Interviewer: How does a binder grip a surface that mixes acidic side chains with aromatic and aliphatic ones? That is the problem posed by this site on CutA, a bacterial divalent-cation tolerance protein.

The target sequence: MSPTASTQEVVTLLTAAPGMEEAKRIARSLVSERLAACANVIPGVLSVYWWEGQVQEEQEAMLVIKTTAAQVNALETRLVELHPYDVPELLSIPVTGGHPPYIAWVSSEVGG

The starting nanobody: DVQLVESGGGLVQPGGSLRLSCAASGRIFIDYAMGWFRQAPGKAREFVVAIKRNGITEDAVSLEGRFTISRDNAKNTVYLQINSLRPEDTAVYYCASGSPYNRGPVWTESNYKYWGQGTLVTVSS

Modelled complex:
């Protein structure tokens, strides 16, 4: 159930950026604008994928972004605006459970 | 296939302005990121500015807003407005087009599949 009956459900988003500088910039913007409670930035990601008939290998940085179902659409829109790729990776994963105080914290930090 | 034809290059005075055009033909234009690159004599080709399919632009930080890209989807044309021209802006300017599924930074040359022939801009001193 992608749109949930509860506006408090946590959603994790995944995106890859070309490097740490862009990943940090995106993370700071999303958190400071209260669209995300947290964004983990993971360096050293090797991305392997098909493009134009060839297997490509690129070094990227991954962002793991925590927000709520209520905010996810606004976050996705903003992320596409901030992202330097024409077609960025952007995957939304509902969180089915977690440590209750952490879940509550995420809900308390997003929104405006 | 997409064909790109640049026009509007020429000799300009320092401090002047120039508008380059890039006419695209062939496939659906609005599904492609478009970019401008330039190559000064004896230097590597460098990124200038790009416009993504969603209309958001990215520009080279060192150019600090002197270069503006725009797109006219009805005319299948991309423009480069160059303001406050300096002698170091003398270069061949290239229009480039991505592909429908371009997954990579718009400032990277290898992410652009189609290239125009270039148009020379000379800024006299």
């Amino acid at each position: 159930m992608s749109p949930t009956a509860s506006t408090q459900e946590v959603v994790t988003l995944l995106t890859a950026a070309p490097g740490m500088e862009e990943a940090k910039r995106i993370a700071r913007s999303l958190v400071s604008e209260r669209l995300a409670a947290c964004a983990n930035v993971i360096p050293g990601v090797l991305s392997v994928y098909w493009w134009e008939g060839q297997v490509q290998e690129e070094q990227e940085a991954m962002l793991v972004i925590k927000t709520t179902a209520a905010q996810v659409n606004a976050l996705e829109t903003r992320l596409v605006e901030l992202h330097p790729y024409d077609v960025p990776e952007l995957l939304s994963i509902p969180v089915t459970g977690g440590h209750p105080p952490y879940i509550a914290w995420v809900s308390s930090e997003v929104g405006g | 296939d997409v064909q790109l034809v640049e026009s509007g290059g020429g000799l300009v005075q320092p401090g002047g302005s120039l508008r380059l055009s890039c006419a695209a033909s062939g496939r659906i234009f609005i599904d492609y990121a478009m970019g401008w690159f330039r190559q000064a004599p004896g230097k590597a080709r460098e990124f200038v500015v790009a416009i993504k399919r969603n209309g958001i632009t990215e520009d080279a930080v060192s150019l600090e807003g002197r270069f503006t890209i725009s797109r006219d989807n009805a005319k299948n044309t991309v423009y480069l407005q160059i303001n406050s021209l300096r002698p170091e802006d003398t270069a061949v300017y290239y229009c480039a087009s991505g592909s429908p599924y371009n997954r990579g930074p718009v400032w990277t040359e290898s992410n652009y599949k189609y290239w125009g022939q270039g148009t020379l801009v000379t800024v006299s001193s």

Designer: Nothing here is measured in a lab; structures and outcomes alike are computed. Numbering runs sequentially along each chain, not by an antibody scheme, and every mutation is in the binder.

Interviewer: Determine whether predicted binding rises after p.Glu58Arg + p.Pro100Ser.

Designer: Yes, it rises. In CDR2, Glu58 only grazes the target, whereas Arg58 forms a salt bridge with the target's Glu22, despite lying near its Arg25. Position 100, in CDR3, brushes the target's Val87 either way. The bridge is a plausible cause, but the mutations arrive together. Both enter the running best.

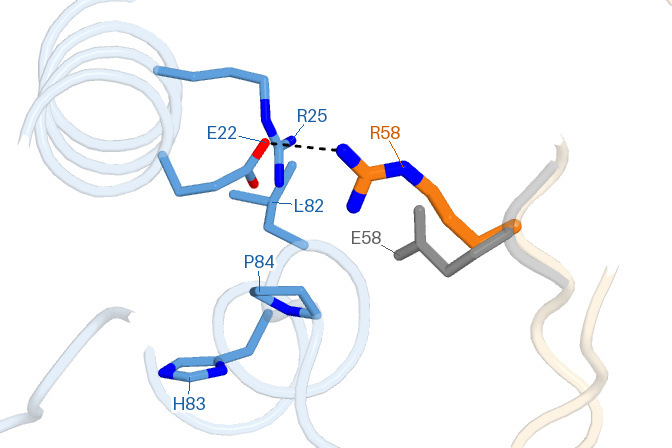
The site of p.Glu58Arg with target Glu22, Arg25 and Pro84; in close-ups the old side chain is gray, the new one orange and target residues blue. Each close-up shows one of several predicted models, with close polar atoms joined by dashes; the text goes by what most predictions agree on, which may be fewer bonds.

Interviewer: Identify the predicted impact of p.Lys113Asn on binding strength.

Designer: It decreases, so Lys113 stays. This CDR3 lysine hardly contacts the target's Glu52, while asparagine hydrogen-bonds to it. Perhaps a positive charge near that acid is worth more, even at a distance.

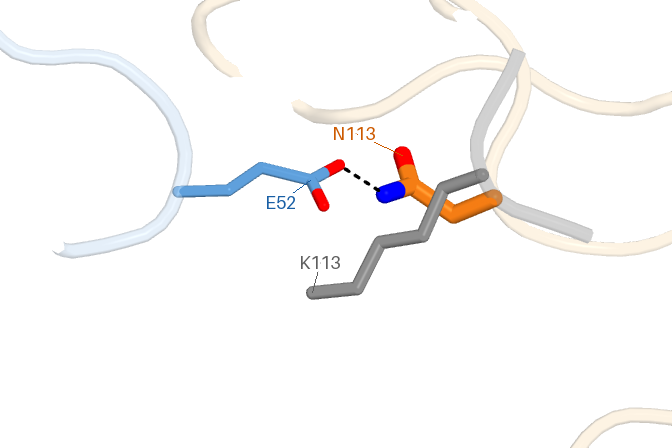
The site of p.Lys113Asn with target Glu52.

Interviewer: Should p.Arg53Tyr be considered a downgrade from the running best?

Designer: Yes, a predicted downgrade. Arg53 in CDR2 holds the target's Asp86 by packing, a backbone hydrogen bond and a salt bridge. Tyrosine keeps the packing and hydrogen bond and reaches the target's Val87, but that apparently cannot replace the charge pairing.

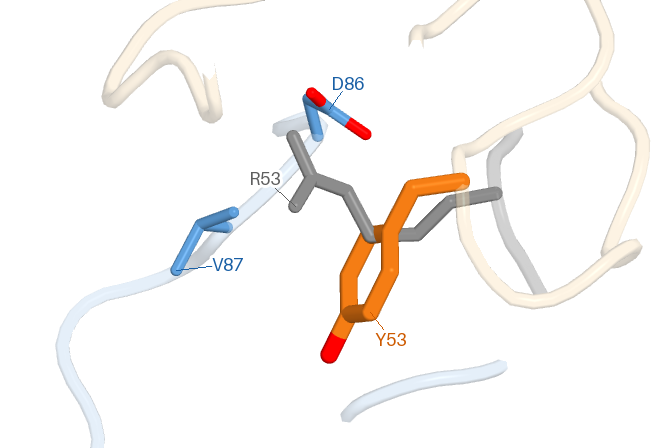
The site of p.Arg53Tyr with target Asp86 and Val87.

Interviewer: Does p.Pro105Asp improve binding?

Designer: No, it is predicted to make binding far worse. Pro105 in CDR3 rests against the target's Pro18 and Tyr85. Aspartate trades those for the target's Pro84 and brings a negative charge near its Glu22, which the binder's Trp107 stops packing against. Repulsion and lost nonpolar fit probably both hurt.

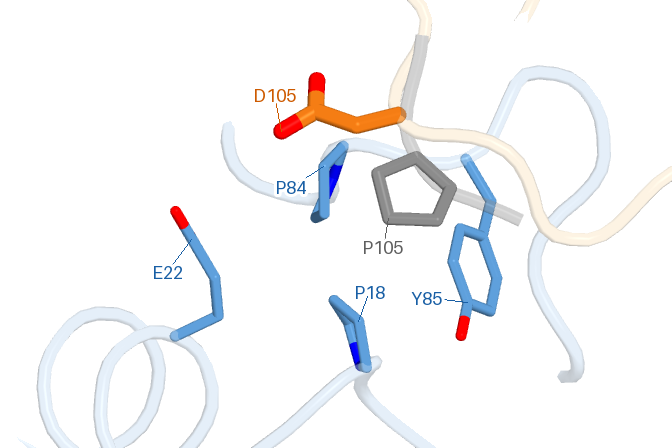
The site of p.Pro105Asp with target Pro18, Glu22, Pro84 and Tyr85.

Interviewer: Up, down or flat: how does p.Asn54Ile affect binding?

Designer: Up, by prediction. Asn54 in CDR2 just skims the target's Val80. Isoleucine packs against Val80 and Glu81 on that helix, and the binder's Lys52 gains a hydrogen bond to the Glu81 backbone. A branched hydrocarbon seems to suit this surface better than an amide. Ile54 joins the running best.

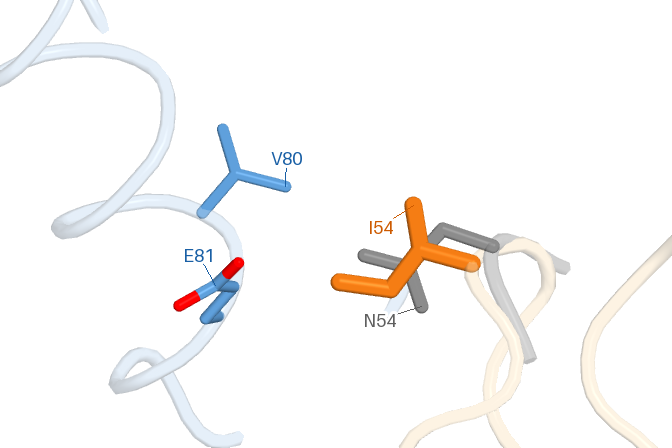
The site of p.Asn54Ile with target Val80 and Glu81.

Interviewer: Determine whether binding rises after p.Tyr101Ile + p.Gly104Asp.

Designer: No, the prediction stays flat, and neither is kept. In CDR3, Tyr101 leans on the target's Trp51, while isoleucine leans on its Val87. Gly104 makes only glancing contact, and aspartate sits near the target's Glu58. That like charge looks unfavorable, and the contacts don't explain why no net cost appears.

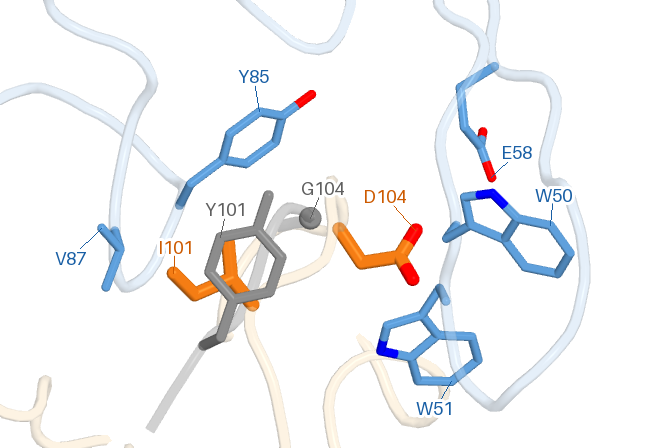
The sites of p.Tyr101Ile + p.Gly104Asp with target Trp51, Glu58, Tyr85 and Val87.

Interviewer: What is the impact of p.Arg103Gln?

Designer: Predicted binding strength decreases. Arg103 in CDR3 lies against the target's Tyr49, hydrogen-bonds to Ser47 and forms salt bridges with Glu60 and Glu89. Glutamine packs against the target's Tyr49 and Trp51 but loses those polar links. This acidic patch appears to want a cation, so arginine stays.

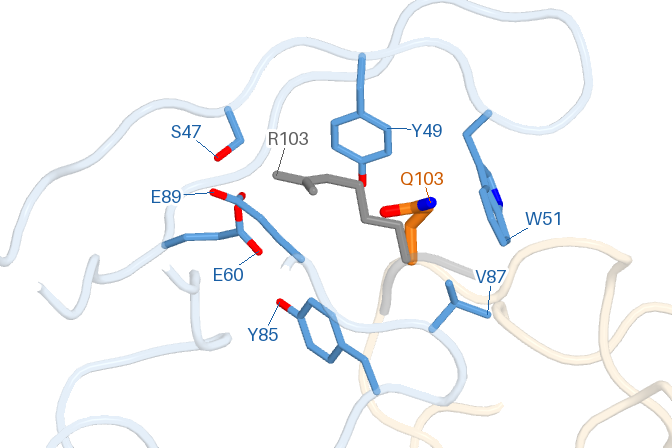
The site of p.Arg103Gln with target Ser47, Tyr49, Trp51, Glu60 and Glu89.

Interviewer: Would p.Ser100Met count as a downgrade?

Designer: No, it is predicted to be essentially a lateral move. Serine and methionine alike only brush the target's Val87, so the longer side chain finds nothing new to hold. Ser100 remains.

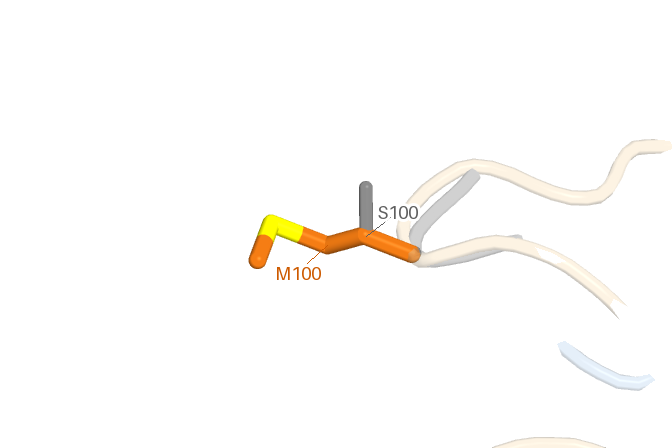
The site of p.Ser100Met, with no target residue close enough to be drawn.

Interviewer: Does p.Ser110Met + p.Lys113Tyr improve binding?

Designer: No, computed binding gets worse, and both are dropped. Ser110 in CDR3 has no stable contact, and methionine merely grazes the target's Trp51. Tyr113 packs against the target's Glu52 more closely than lysine does, but is uncharged. That echoes the asparagine result, though Met110 may share the blame.

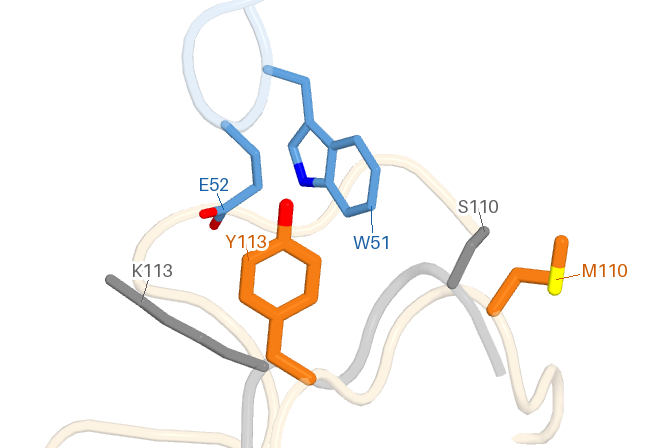
The sites of p.Ser110Met + p.Lys113Tyr with target Trp51 and Glu52.

Interviewer: Is p.Arg53Met + p.Ser100Gly up, down or flat?

Designer: Far down, in the prediction. Met53 keeps the packing and backbone hydrogen bond with the target's Asp86 but, like tyrosine, loses the salt bridge. Position 100 swaps a faint touch on the target's Val87 for one on Asp86. Glycine might also loosen CDR3, so the loss cannot be assigned to methionine alone.

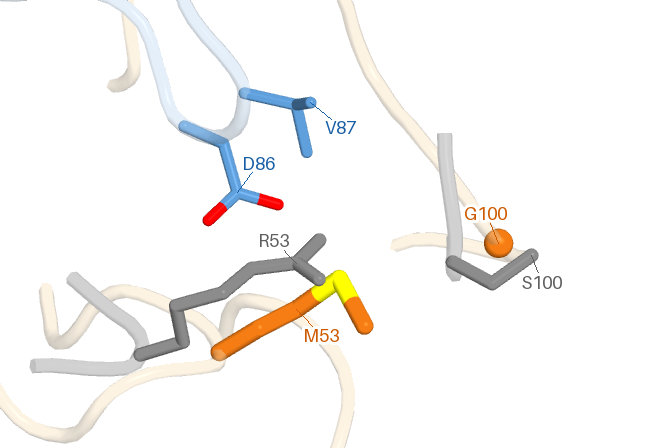
The sites of p.Arg53Met + p.Ser100Gly with target Asp86 and Val87.

Interviewer: Determine whether binding rises after p.Tyr32Gly + p.Arg58Val.

Designer: No, it is predicted to fall. Position 32, in CDR1, is at the fringe of the target's Asp86 with either residue. Val58 gives up the bridge to the target's Glu22 and makes no lasting contact. That may explain the fall, though removing the tyrosine ring could also unsettle the binder's loops.

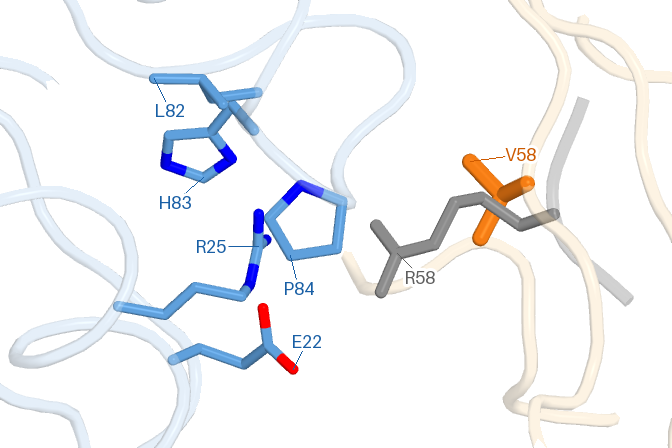
The site of p.Arg58Val with target Glu22, Arg25 and Pro84.

Interviewer: Identify the impact of p.Ile54Asn + p.Lys113His.

Designer: Modelled binding strength decreases sharply. Restoring Asn54 removes the packing against the target's Val80 and Glu81, undoing an earlier gain. His113 packs against and hydrogen-bonds to the target's Glu52, but is probably mostly neutral. Both plausibly contribute, and the running best stands.

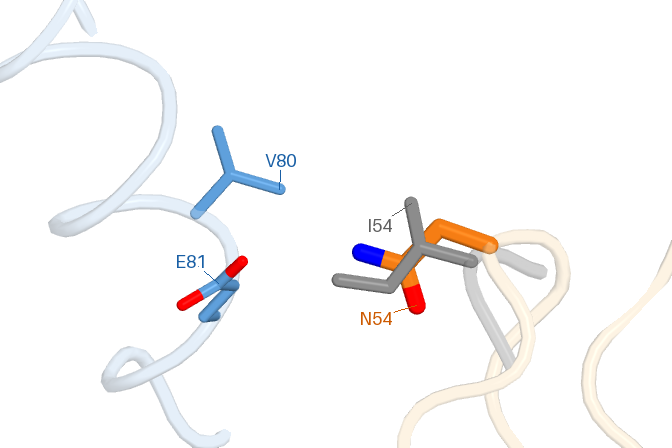
The site of p.Ile54Asn with target Val80 and Glu81.

Interviewer: Should we consider p.Asn102Lys a downgrade?

Designer: No, a predicted upgrade, and it becomes the running best. Asn102 in CDR3 sits against the target's Asp86. Lysine instead lies along the target's Trp51 and forms a salt bridge with its Glu58; a hydrocarbon stem with a charged tip suits a ring beside an acid. Other contacts shift too: the binder's Ser100 now hydrogen-bonds to the target's Trp51 and Glu52, while Ile54 leaves the target's Val80 and Arg58 no longer bridges to Glu22.

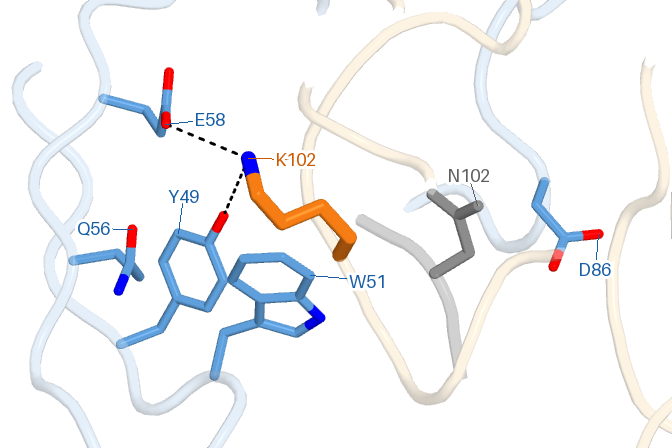
The site of p.Asn102Lys with target Tyr49, Trp51, Glu58 and Asp86.

Interviewer: Does p.Ser100Ile + p.Pro105Ala improve binding?

Designer: No, the prediction is worse. Ile100 loses serine's hydrogen bonds to the target's Trp51 and Glu52 and finds no steady partner. Ala105 only skims the target's Pro84 and Tyr85, where proline packs against Pro18 and Tyr85. Either loss could be responsible, and neither mutation is kept.

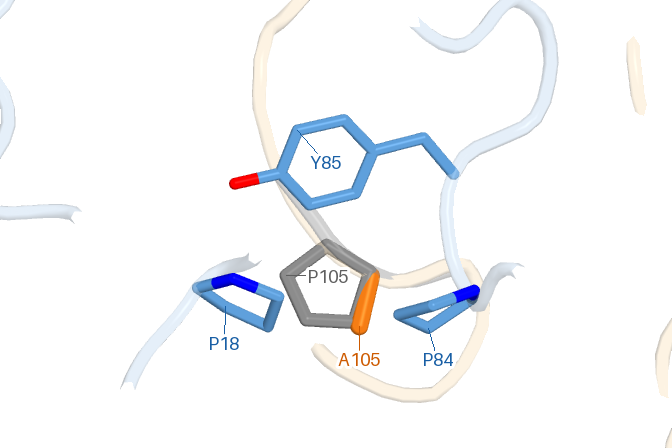
The site of p.Pro105Ala with target Pro18, Pro84 and Tyr85.

Interviewer: Up, down or flat for p.Ser100Trp + p.Lys102Asp?

Designer: Predicted to go far down. Trp100 also forfeits serine's hydrogen bonds, with no stable contact in return. Asp102 loses the bridge to the target's Glu58 and only grazes Trp51 and Val87. A short acid seems ill suited here, though its share of the loss is unknown.

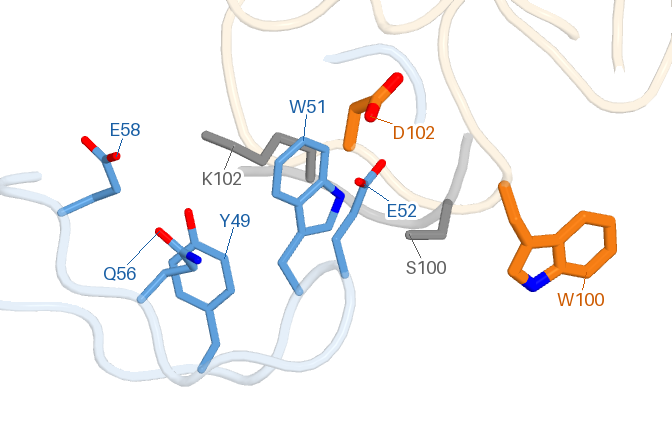
The sites of p.Ser100Trp + p.Lys102Asp with target Trp51, Glu52 and Glu58.

Interviewer: Determine whether binding rises after p.Arg58Glu + p.Ser99Asp.

Designer: No, computed binding falls, and both are dropped. The binder's Glu58 escapes arginine's like-charge approach to the target's Arg25 but scarcely touches anything. In CDR3, Ser99 hydrogen-bonds to the target's Glu52; aspartate instead packs against and hydrogen-bonds to Trp51, while bringing its charge near Glu52. Added negative charge on an acidic surface is a likely cause.

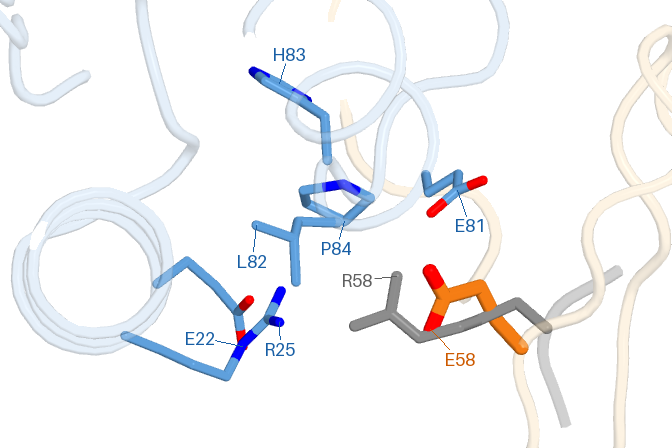
The site of p.Arg58Glu with target Glu22, Arg25, Leu82, His83 and Pro84.

Interviewer: Which design is best overall?

Designer: The one carrying p.Asn54Ile + p.Glu58Arg + p.Pro100Ser + p.Asn102Lys. It is predicted to bind far better than the start, with a confidently modelled interface.

Its sequence: DVQLVESGGGLVQPGGSLRLSCAASGRIFIDYAMGWFRQAPGKAREFVVAIKRIGITRDAVSLEGRFTISRDNAKNTVYLQINSLRPEDTAVYYCASGSSYKRGPVWTESNYKYWGQGTLVTVSS

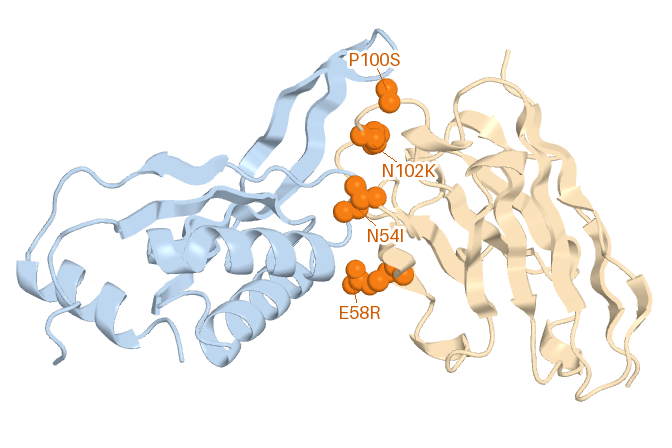
The final complex, with the target pale blue, the binder pale orange and side chains that differ from the start as orange spheres.

Interviewer: What does this target want from a binder?

Designer: The predictions favor positive side chains facing its acids: Arg53 at the target's Asp86, Arg103 at Glu60 and Glu89, Lys102 at Glu58 and Lys113 at Glu52. They also favor Pro105 against the target's Pro18 and Tyr85 and, more tentatively, small hydroxyl side chains at binder positions 99 and 100. Ile54 and Arg58 belong to predicted gains, though their early contacts do not persist. The binder's Lys52, Val106 and Trp107 hold the target's loop around Pro84 but are never varied.

The predictions disfavor trading those positive charges for neutral groups, even ones that add packing or a hydrogen bond. They also warn against bulk at position 100 once Lys102 is present, and against new acids near the target's own, most clearly at binder position 105.